The target is a calcineurin-like phosphoesterase domain-containing protein from the fungus Colletotrichum, possibly only one domain of it.

Target sequence: MSTSTIRFLVLSDTHRTGFPDPATLPKADVILHCGDLTMRGGISEYKPTVERLSACNAELKLVIPGNHDLTLDHHWWMRHCQEEDADPDDHNKARAMFDFKTSGIRLLDEGNYTFTLRDGRSFTLYASPYTPYFCD

The site centred on two target strands, Thr3 to Leu11 and Ser122 to Ser128, and took in neighbouring loops and short helical stretches. The binder was an 81-residue minibinder.

Starting design: GEIVAYLIEIELTEDEDEPTVTVYAYDENGNLVGVLDPKEKLKVIETEDGKVIEIRDEKGNRILLFLPKGASLNITIILNQ

Co-folded model of the target and the binder:
């Protein structure tokens, strides 16, 4: 094979616009959700995106938490949960929604990741939940 | 409609040093509403280690694609956070 192609479908901010109907999306090898599944990190706010993303027919379904998805961030949650009127278990509940066996979704913490597709194509991804928007 | 997703297509050819990148923009109903040519419509920054391609949407979000110099098939994608 002289040419090969890898397709990434990239989206974010599904708390605002909703996750599109999976049947309407173009075919992709990888779906990458770059965060803001929630407005305030509420457990029920993750559910619509998790359900639709789980139903997509891509080989890899990756999520990087955004600025608003703070219940997924262990350090932020432990520092601030006593200042919120919130269930202390919300961090564990939020992360459990992304259990790979049940959802098919891989939740990515900060770091470098190498993925290999079934046909041998591979790529490297750096995940950074808190990369500053206004870097010079 | 409103752009809610990007399809980034990366084409690798055995004899070339760098992949070809095409970006398609989709609205909330699944309609293709734009095709972006990184070379013509986007900011390209040369670095010692490769090229950074900045893709801006109409909402001001940035998608940064890093294409390592002389790299194997590994493509590093850095997204606006």
């Amino acid at each position: 094979m002289s040419t090969s192609t890898i397709r990434f479908l990239v989206l974010s901010d599904t708390h605002r616009t909703g996750f599109p109907d999976p049947a309407t999306l173009p075919k992709a090898d990888v779906i990458l959700h770059c965060g803001d599944l929630t407005m305030r990190g509420g457990i029920s706010e993750y559910k619509p995106t998790v359900e639709r993303l789980s139903a997509c027919n891509a080989e890899l379904k990756l999520v990087i938490p955004g600025n608003h998805d703070l219940t997924l961030d262990h350090h932020w949650w432990m520092r601030h949960c006593q200042e919120e009127d919130a269930d202390p278990d919300d961090h564990n509940k939020a992360r459990a929604m992304f259990d790979f066996k049940t959802s098919g979704i891989r939740l990515l913490d900060e770091g470098n990741y190498t993925f290999t597709l079934r046909d041998g194509r591979s790529f490297t991804l750096y995940a950074s939940p808190y990369t500053p928007y206004f870097c010079d | 409609g409103e752009i809610v997703a990007y399809l980034i297509e990366i084409e690798l050819t055995e004899d070339e040093d760098e992949p070809t990148v095409t970006v398609y923009a989709y609205d909330e109903n699944g309609n293709l509403v734009g095709v972006l040519d990184p070379k013509e419509k986007l900011k390209v920054i040369e670095t010692e280690d490769g090229k950074v391609i900045e893709i801006r949407d109409e909402k001001g979000n940035r998608i940064l694609l890093f294409l390592p110099k002389g790299a194997s098939l590994n493509i590093t994608i850095i997204l606006n956070q």

Every structure and binding effect described here was computed, and none was measured. Each step edited the running best, initially the starting design, and was compared with it.

## Step 1: I8T/L73I

I8T/L73I was predicted to bind far worse, with no dependable model of the complex. Binder Ile8, in the first strand, had hydrogen-bonded backbone to backbone with target Phe8 and packed against target Val10. Threonine is smaller and more polar, and may have suited that surface poorly. Binder Leu73, in the seventh strand, had only grazed target Ser122 and Phe123.

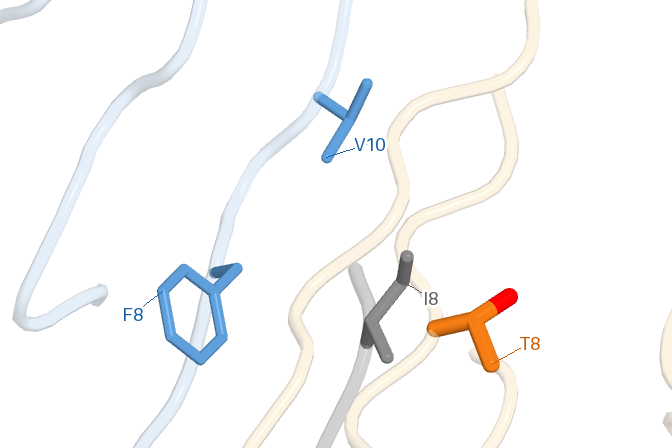
I8T overlaid on the earlier pose near target Phe8 and Val10, with the old side chain gray, the new one orange and target residues blue. Only one of the repeated predictions is pictured each time, with dashes for its possible hydrogen bonds; the text goes by what most predictions agree on, which may be fewer bonds.

## Step 2: E9Q/R62M

The pair E9Q/R62M was predicted to impair binding greatly, leaving the pose uncertain. Binder Glu9 had lain against target Thr5 and Arg7, forming a salt bridge with the arginine that neutral glutamine cannot make. Methionine also removed the charge of binder Arg62, which had brushed target Phe134 and Cys135.

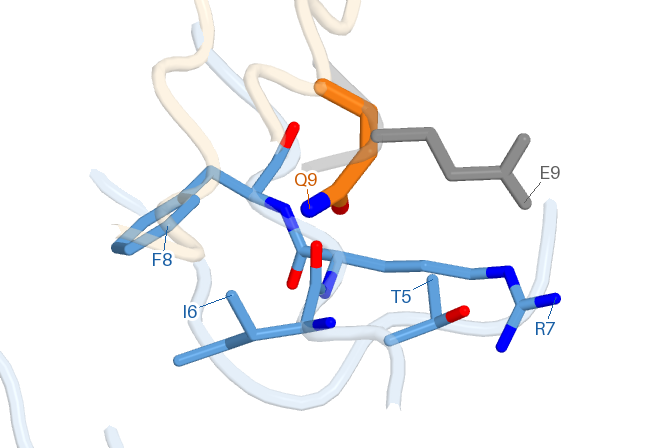
E9Q overlaid on the earlier pose near target Thr5 and Arg7.

## Step 3: E9G/E14R

With E9G/E14R, the design was predicted to bind much worse and had no reliable placement. Glycine removed the side chain that paired with target Arg7, and it tends to destabilize strands. Arginine reversed the charge of binder Glu14, a loop residue that had packed and made backbone hydrogen bonds with target Ser2.

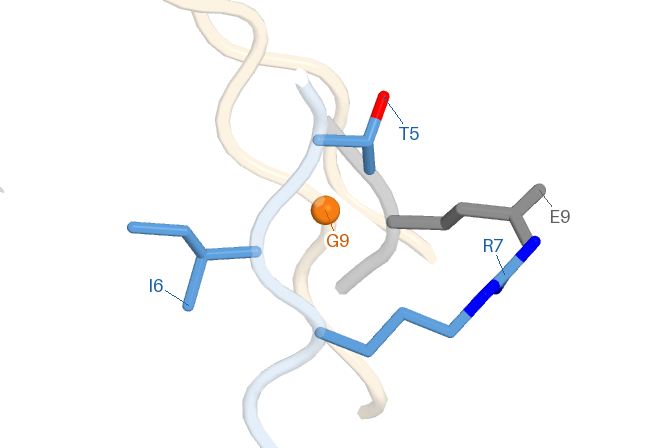
E9G near target Thr5, Ile6 and Arg7.

## Step 4: E9D/I77L

E9D/I77L was predicted to impair binding severely, and no trustworthy pose emerged. Aspartate kept the charge facing target Arg7, but has less reach and favors strands less than glutamate. Leucine altered the branching of binder Ile77, which had rested on target Phe8. Either edit could have contributed.

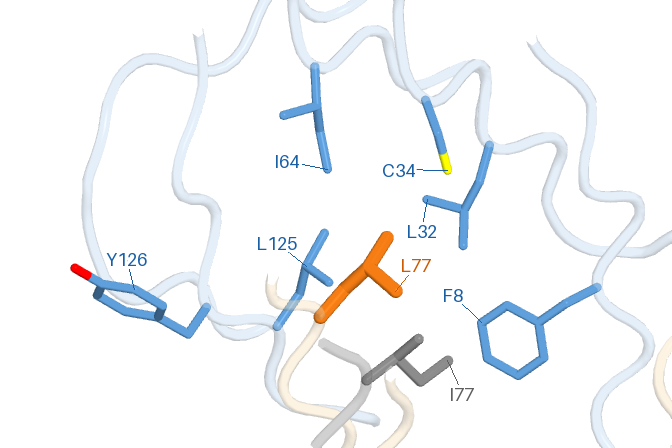
I77L near target Phe8, Leu32, Cys34 and Ile64.

## Step 5: A5I/G30H

The A5I/G30H variant was predicted to bind far worse, without a well-defined complex. Binder Ala5 had packed against target Leu11, while binder Gly30, in a loop, had skimmed target Thr24. Both edits added bulk, and losing glycine may have strained the loop, but the cause remained unresolved.

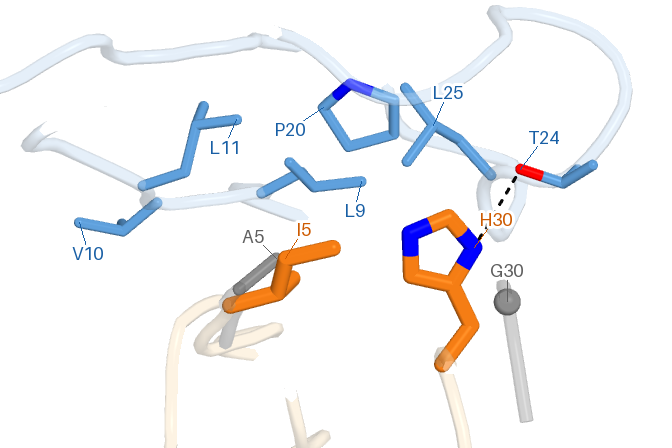
A5I/G30H near target Leu11, Pro20 and Thr24.

## Step 6: V4R/L7E

V4R/L7E was predicted to impair binding heavily, and the binder could not be placed reliably. Binder Val4 had packed on target Thr17, and binder Leu7 on target Leu9 and Pro26. Both became charged, and the cost of shielding a charge from water plausibly explained the loss.

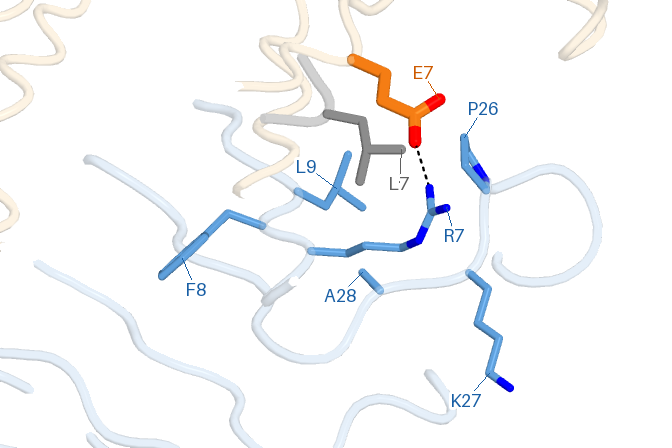
L7E near target Leu9, Pro26 and Ala28.

## Step 7: E9F/R56E

Carrying E9F/R56E, the design was predicted to bind much worse, its pose again in doubt. Phenylalanine offered target Arg7 a ring in place of a salt-bridge partner. Binder Arg56 had no stable contact with the target, though reversing its charge could have acted indirectly.

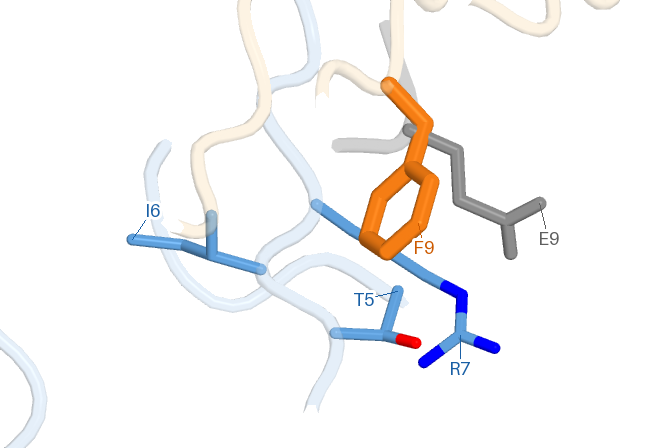
E9F overlaid on the earlier pose near target Thr5, Ile6 and Arg7.

## Step 8: A5Y/E9S

A5Y/E9S was predicted to leave binding about the same and was not kept. Where binder Ala5 had packed only on target Leu11, tyrosine also covered target Leu9, Pro20, Leu25 and Pro26. Binder Ser9 lost the salt bridge and only brushed target Thr5, Ile6 and Arg7. The wider nonpolar contact may have offset that loss, so Glu9 was not indispensable.

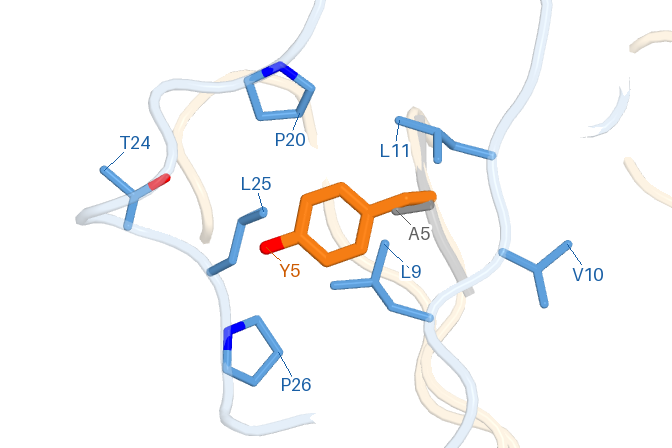
A5Y near target Leu9, Leu11, Pro20, Leu25 and Pro26.

## Step 9: E2R/E14N

E2R/E14N was predicted to bind about as well as the running best, which stayed in place. Binder Glu2 had grazed target Thr17, and arginine brought a like charge close to target Arg16. Binder Asn14 lost the backbone bonding and most of the contact with target Ser2. New packing of binder Ile78 on target Thr131 perhaps compensated.

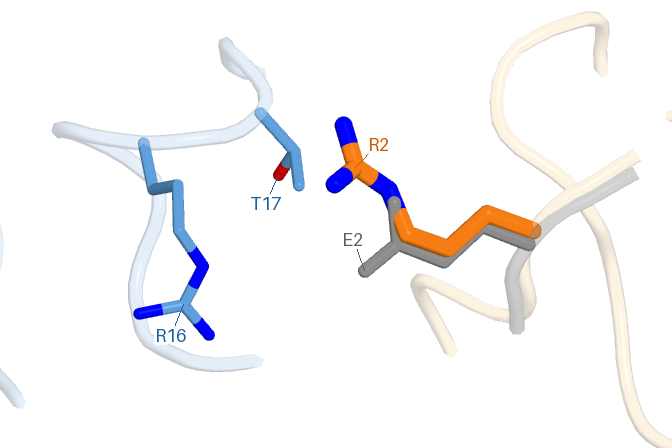
E2R near target Arg16 and Thr17.

## Step 10: L7E/E11D

The edits L7E/E11D were predicted to impair binding sharply and gave no dependable pose. Aspartate shortened binder Glu11, which had packed on target Thr3. Glutamate again replaced the leucine facing target Leu9 and Pro26. Two similar losses with different partner edits suggested that this patch disfavors a carboxylate.

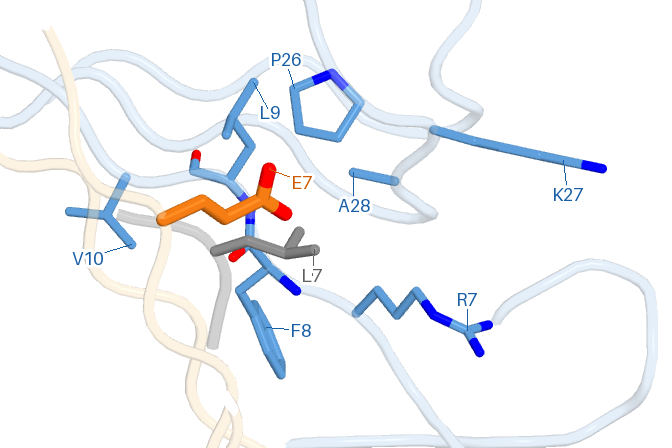
L7E overlaid on the earlier pose near target Leu9 and Pro26.

## Step 11: K51T/N74S

For K51T/N74S, binding was predicted to be essentially unchanged, and neither edit was retained. Binder position 51 had no lasting target contact before or after. Binder Asn74 had lightly touched target Ser122, Phe123 and Thr124, and the shorter serine only the last of these. Binder Leu73 gained packing on target Phe8.

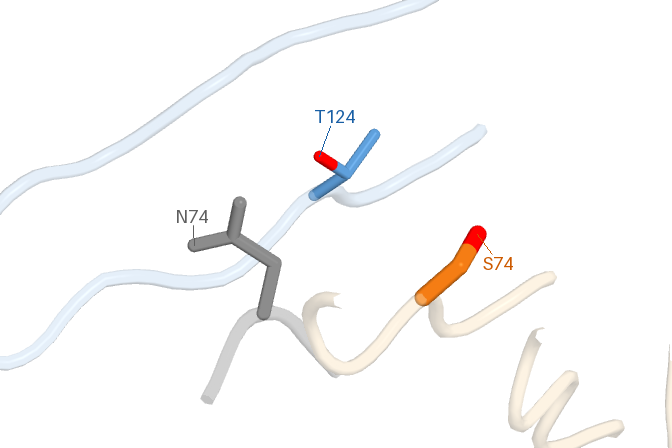
N74S near target Thr124, with the old binder overlaid on the new pose.

## Step 12: R62A/I77L

R62A/I77L was predicted to make little difference to binding and was set aside. Binder Ala62 lost the faint contact with target Phe134 and Cys135, and binder Leu77 no longer packed on target Phe8. This tolerance suggested that the Glu9 edits mattered more in steps 2 and 4, although neither was tested alone.

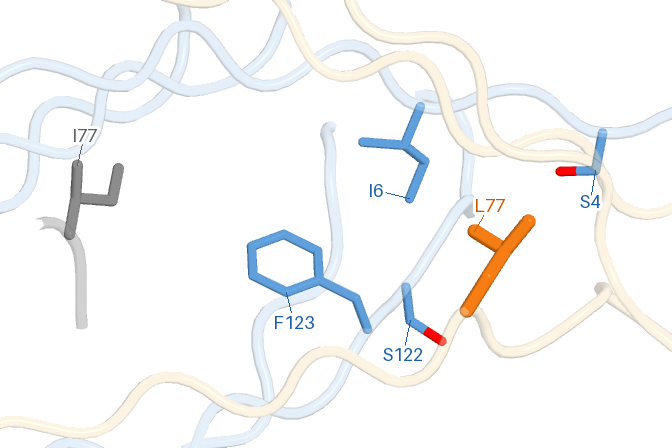
I77L near target Ile6, Ser122 and Phe123, with the old binder overlaid on the new pose.

## Step 13: Y6E/N29Y

Y6E/N29Y was predicted to bind far worse, with no convincing pose. Binder Tyr6 had paired through its backbone with target Val10. Glutamate can form the same bonds but may have supported the strand less well. The other edit enlarged binder Asn29, a loop residue in glancing contact with target Thr24.

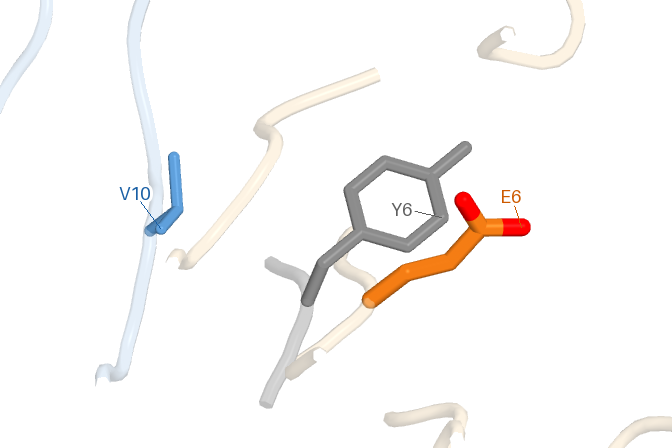
Y6E overlaid on the earlier pose near target Val10.

## Step 14: I10E/R56K

Together, I10E/R56K were predicted to impair binding greatly, leaving the complex poorly defined. Binder Ile10 had paired with the backbone of target Ile6 and packed on target Phe8. A charge against that ring seemed the likelier cause, since the other edit was conservative and changed a residue without steady target contact.

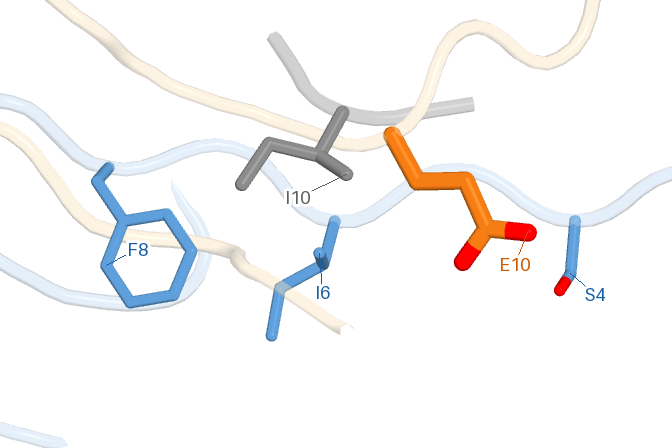
I10E overlaid on the earlier pose near target Ile6 and Phe8.

## Step 15: G30R/N80F

The G30R/N80F design was predicted to bind much worse and lacked a reliable pose. Binder loop residues Gly30 and Asn80 had only skimmed target Thr24 and Tyr133, respectively, so lost contacts explained little. Both replacements of Gly30 had now accompanied large losses, hinting that its loop needed glycine's flexibility.

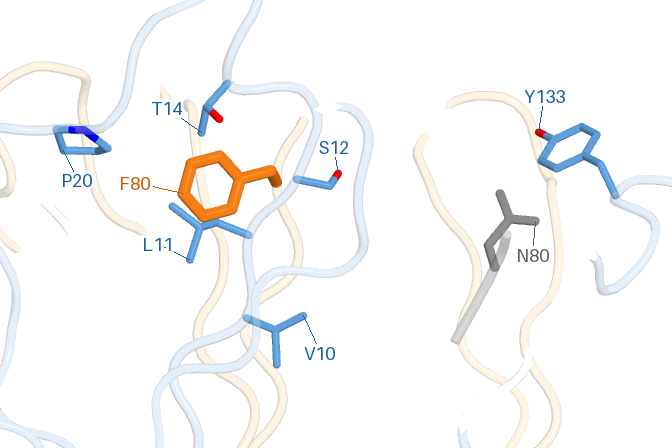
N80F overlaid on the earlier pose near target Leu11, Ser12 and Tyr133.

## Step 16: L12F/S72E

L12F/S72E was predicted to improve binding and became the running best. Binder Phe12 kept the leucine's backbone pairing with target Ser4, and neighbouring binder Thr13 gained packing on target Met1. Binder position 72, in a loop, made no steady target contact either way. Phenylalanine may have steadied the strand's end, but the contacts did not single out either edit.

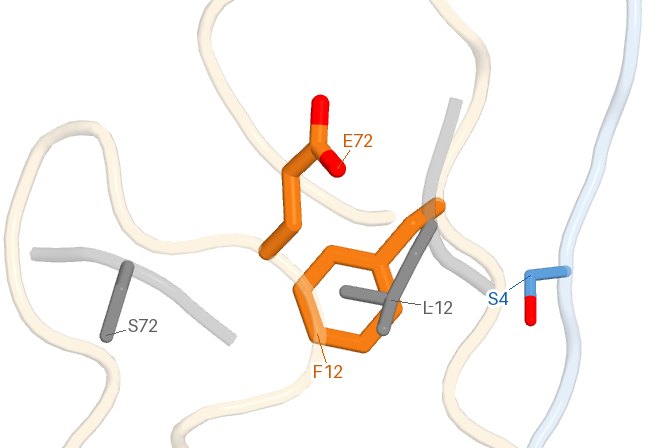
L12F/S72E, shown with target Ser4.

## Step 17: E2D/L7P

E2D/L7P was predicted to impair binding severely, with no credible pose. In the running best, binder Glu2 formed a salt bridge with target Arg16, and aspartate shortened its reach. Proline was probably more disruptive: it removed the leucine that packed on target Leu9 and Pro26, and its ring fits poorly within a strand.

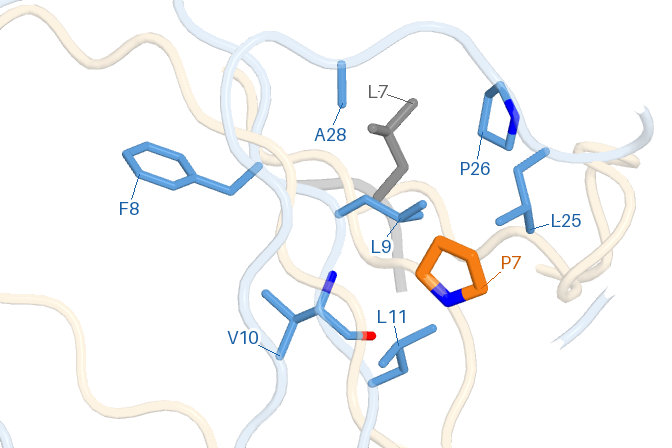
L7P overlaid on the earlier pose near target Leu9 and Pro26.

## Step 18: K41D/N74H

With K41D/N74H, the design was predicted to bind better, and both edits were carried forward. Binder Asn74 had merely grazed target Thr124, whereas histidine, with its polar ring, hydrogen-bonded to it and packed on it and on target Leu125. Binder Leu73 gained a backbone hydrogen bond to target Thr124, and binder Lys59 a salt bridge with target Asp36, while binder Ile8 lost its packing on target Val10. Binder position 41, in a loop, still lacked steady target contact, so histidine was the likelier, though unproven, contributor.

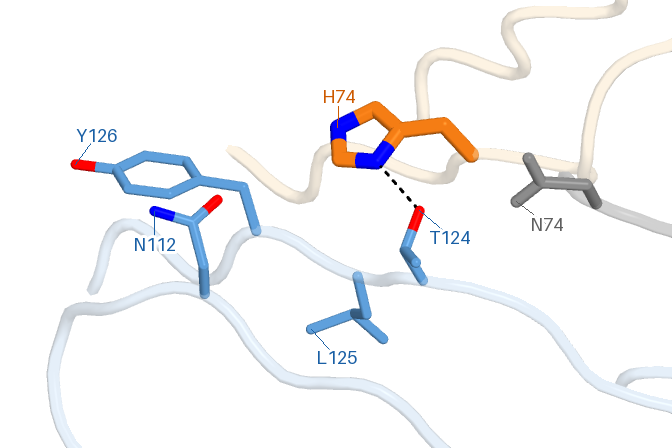
N74H near target Thr124 and Leu125, with the old binder overlaid on the new pose.

## Step 19: E2K/L73V

E2K/L73V was predicted to improve binding and replaced the running best. Binder Val73 kept the leucine's packing on target Phe8 and Phe123 and its backbone pairing with target Thr124, though an additional hydrogen bond there disappeared. Binder Ile10 gained packing on target Ile6, and binder Ile75 on target Leu125. Binder Leu79 lost its contacts with target Ile64, Ser128 and Pro129.

Compact, strand-favoring valine may have let the neighbouring side chains settle closer. Binder Lys2 traded the salt bridge with target Arg16 for a like-charge approach, so its contacts did not explain the gain.

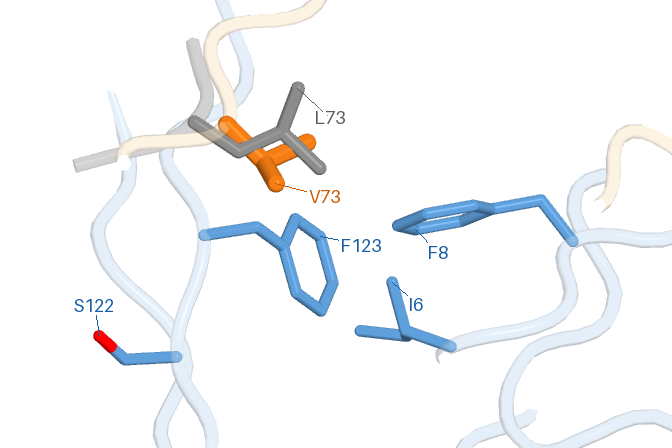
L73V near target Ile6, Phe8 and Phe123.

## What the target favors

The best design combined E2K/L12F/K41D/S72E/L73V/N74H. It was predicted to bind far better than the starting design, with a confidently modelled interface.

Final design: GKIVAYLIEIEFTEDEDEPTVTVYAYDENGNLVGVLDPKEDLKVIETEDGKVIEIRDEKGNRILLFLPKGAEVHITIILNQ

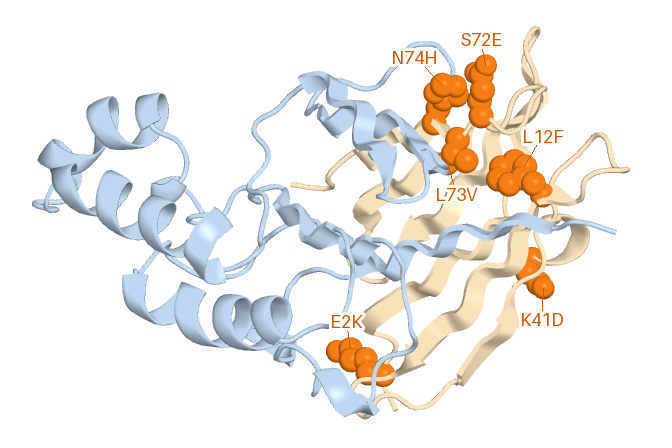
The final complex, with the target pale blue, the binder pale orange and side chains that differ from the start as orange spheres.

The predictions favored a binder that paired with both target strands. Binder positions 6, 8, 10, 12 and 14 ran along target Val10 to Ser2, while positions 73, 75 and 77 paired with target Thr124 and Tyr126. Aromatic or branched side chains suited the core of these strands, particularly binder Leu7 against target Leu9 and Pro26, and binder Ile10, Val73 and Ile75 around target Phe8.

Polar contacts complemented this packing: binder Glu9 with target Arg7, binder His74 with target Thr124, and binder Lys43 and Lys59 with target Asp136 and Asp36. Glutamate was the safest choice at position 9, with serine tolerated alongside binder Tyr5, whereas position 2 accepted either charge.

The predictions argued against charges at binder positions 7 and 10, proline within the first strand and, more tentatively, polar replacements at positions 6 and 8 or loss of binder Gly30. Because every edit was tested in a pair, these preferences remain inferences.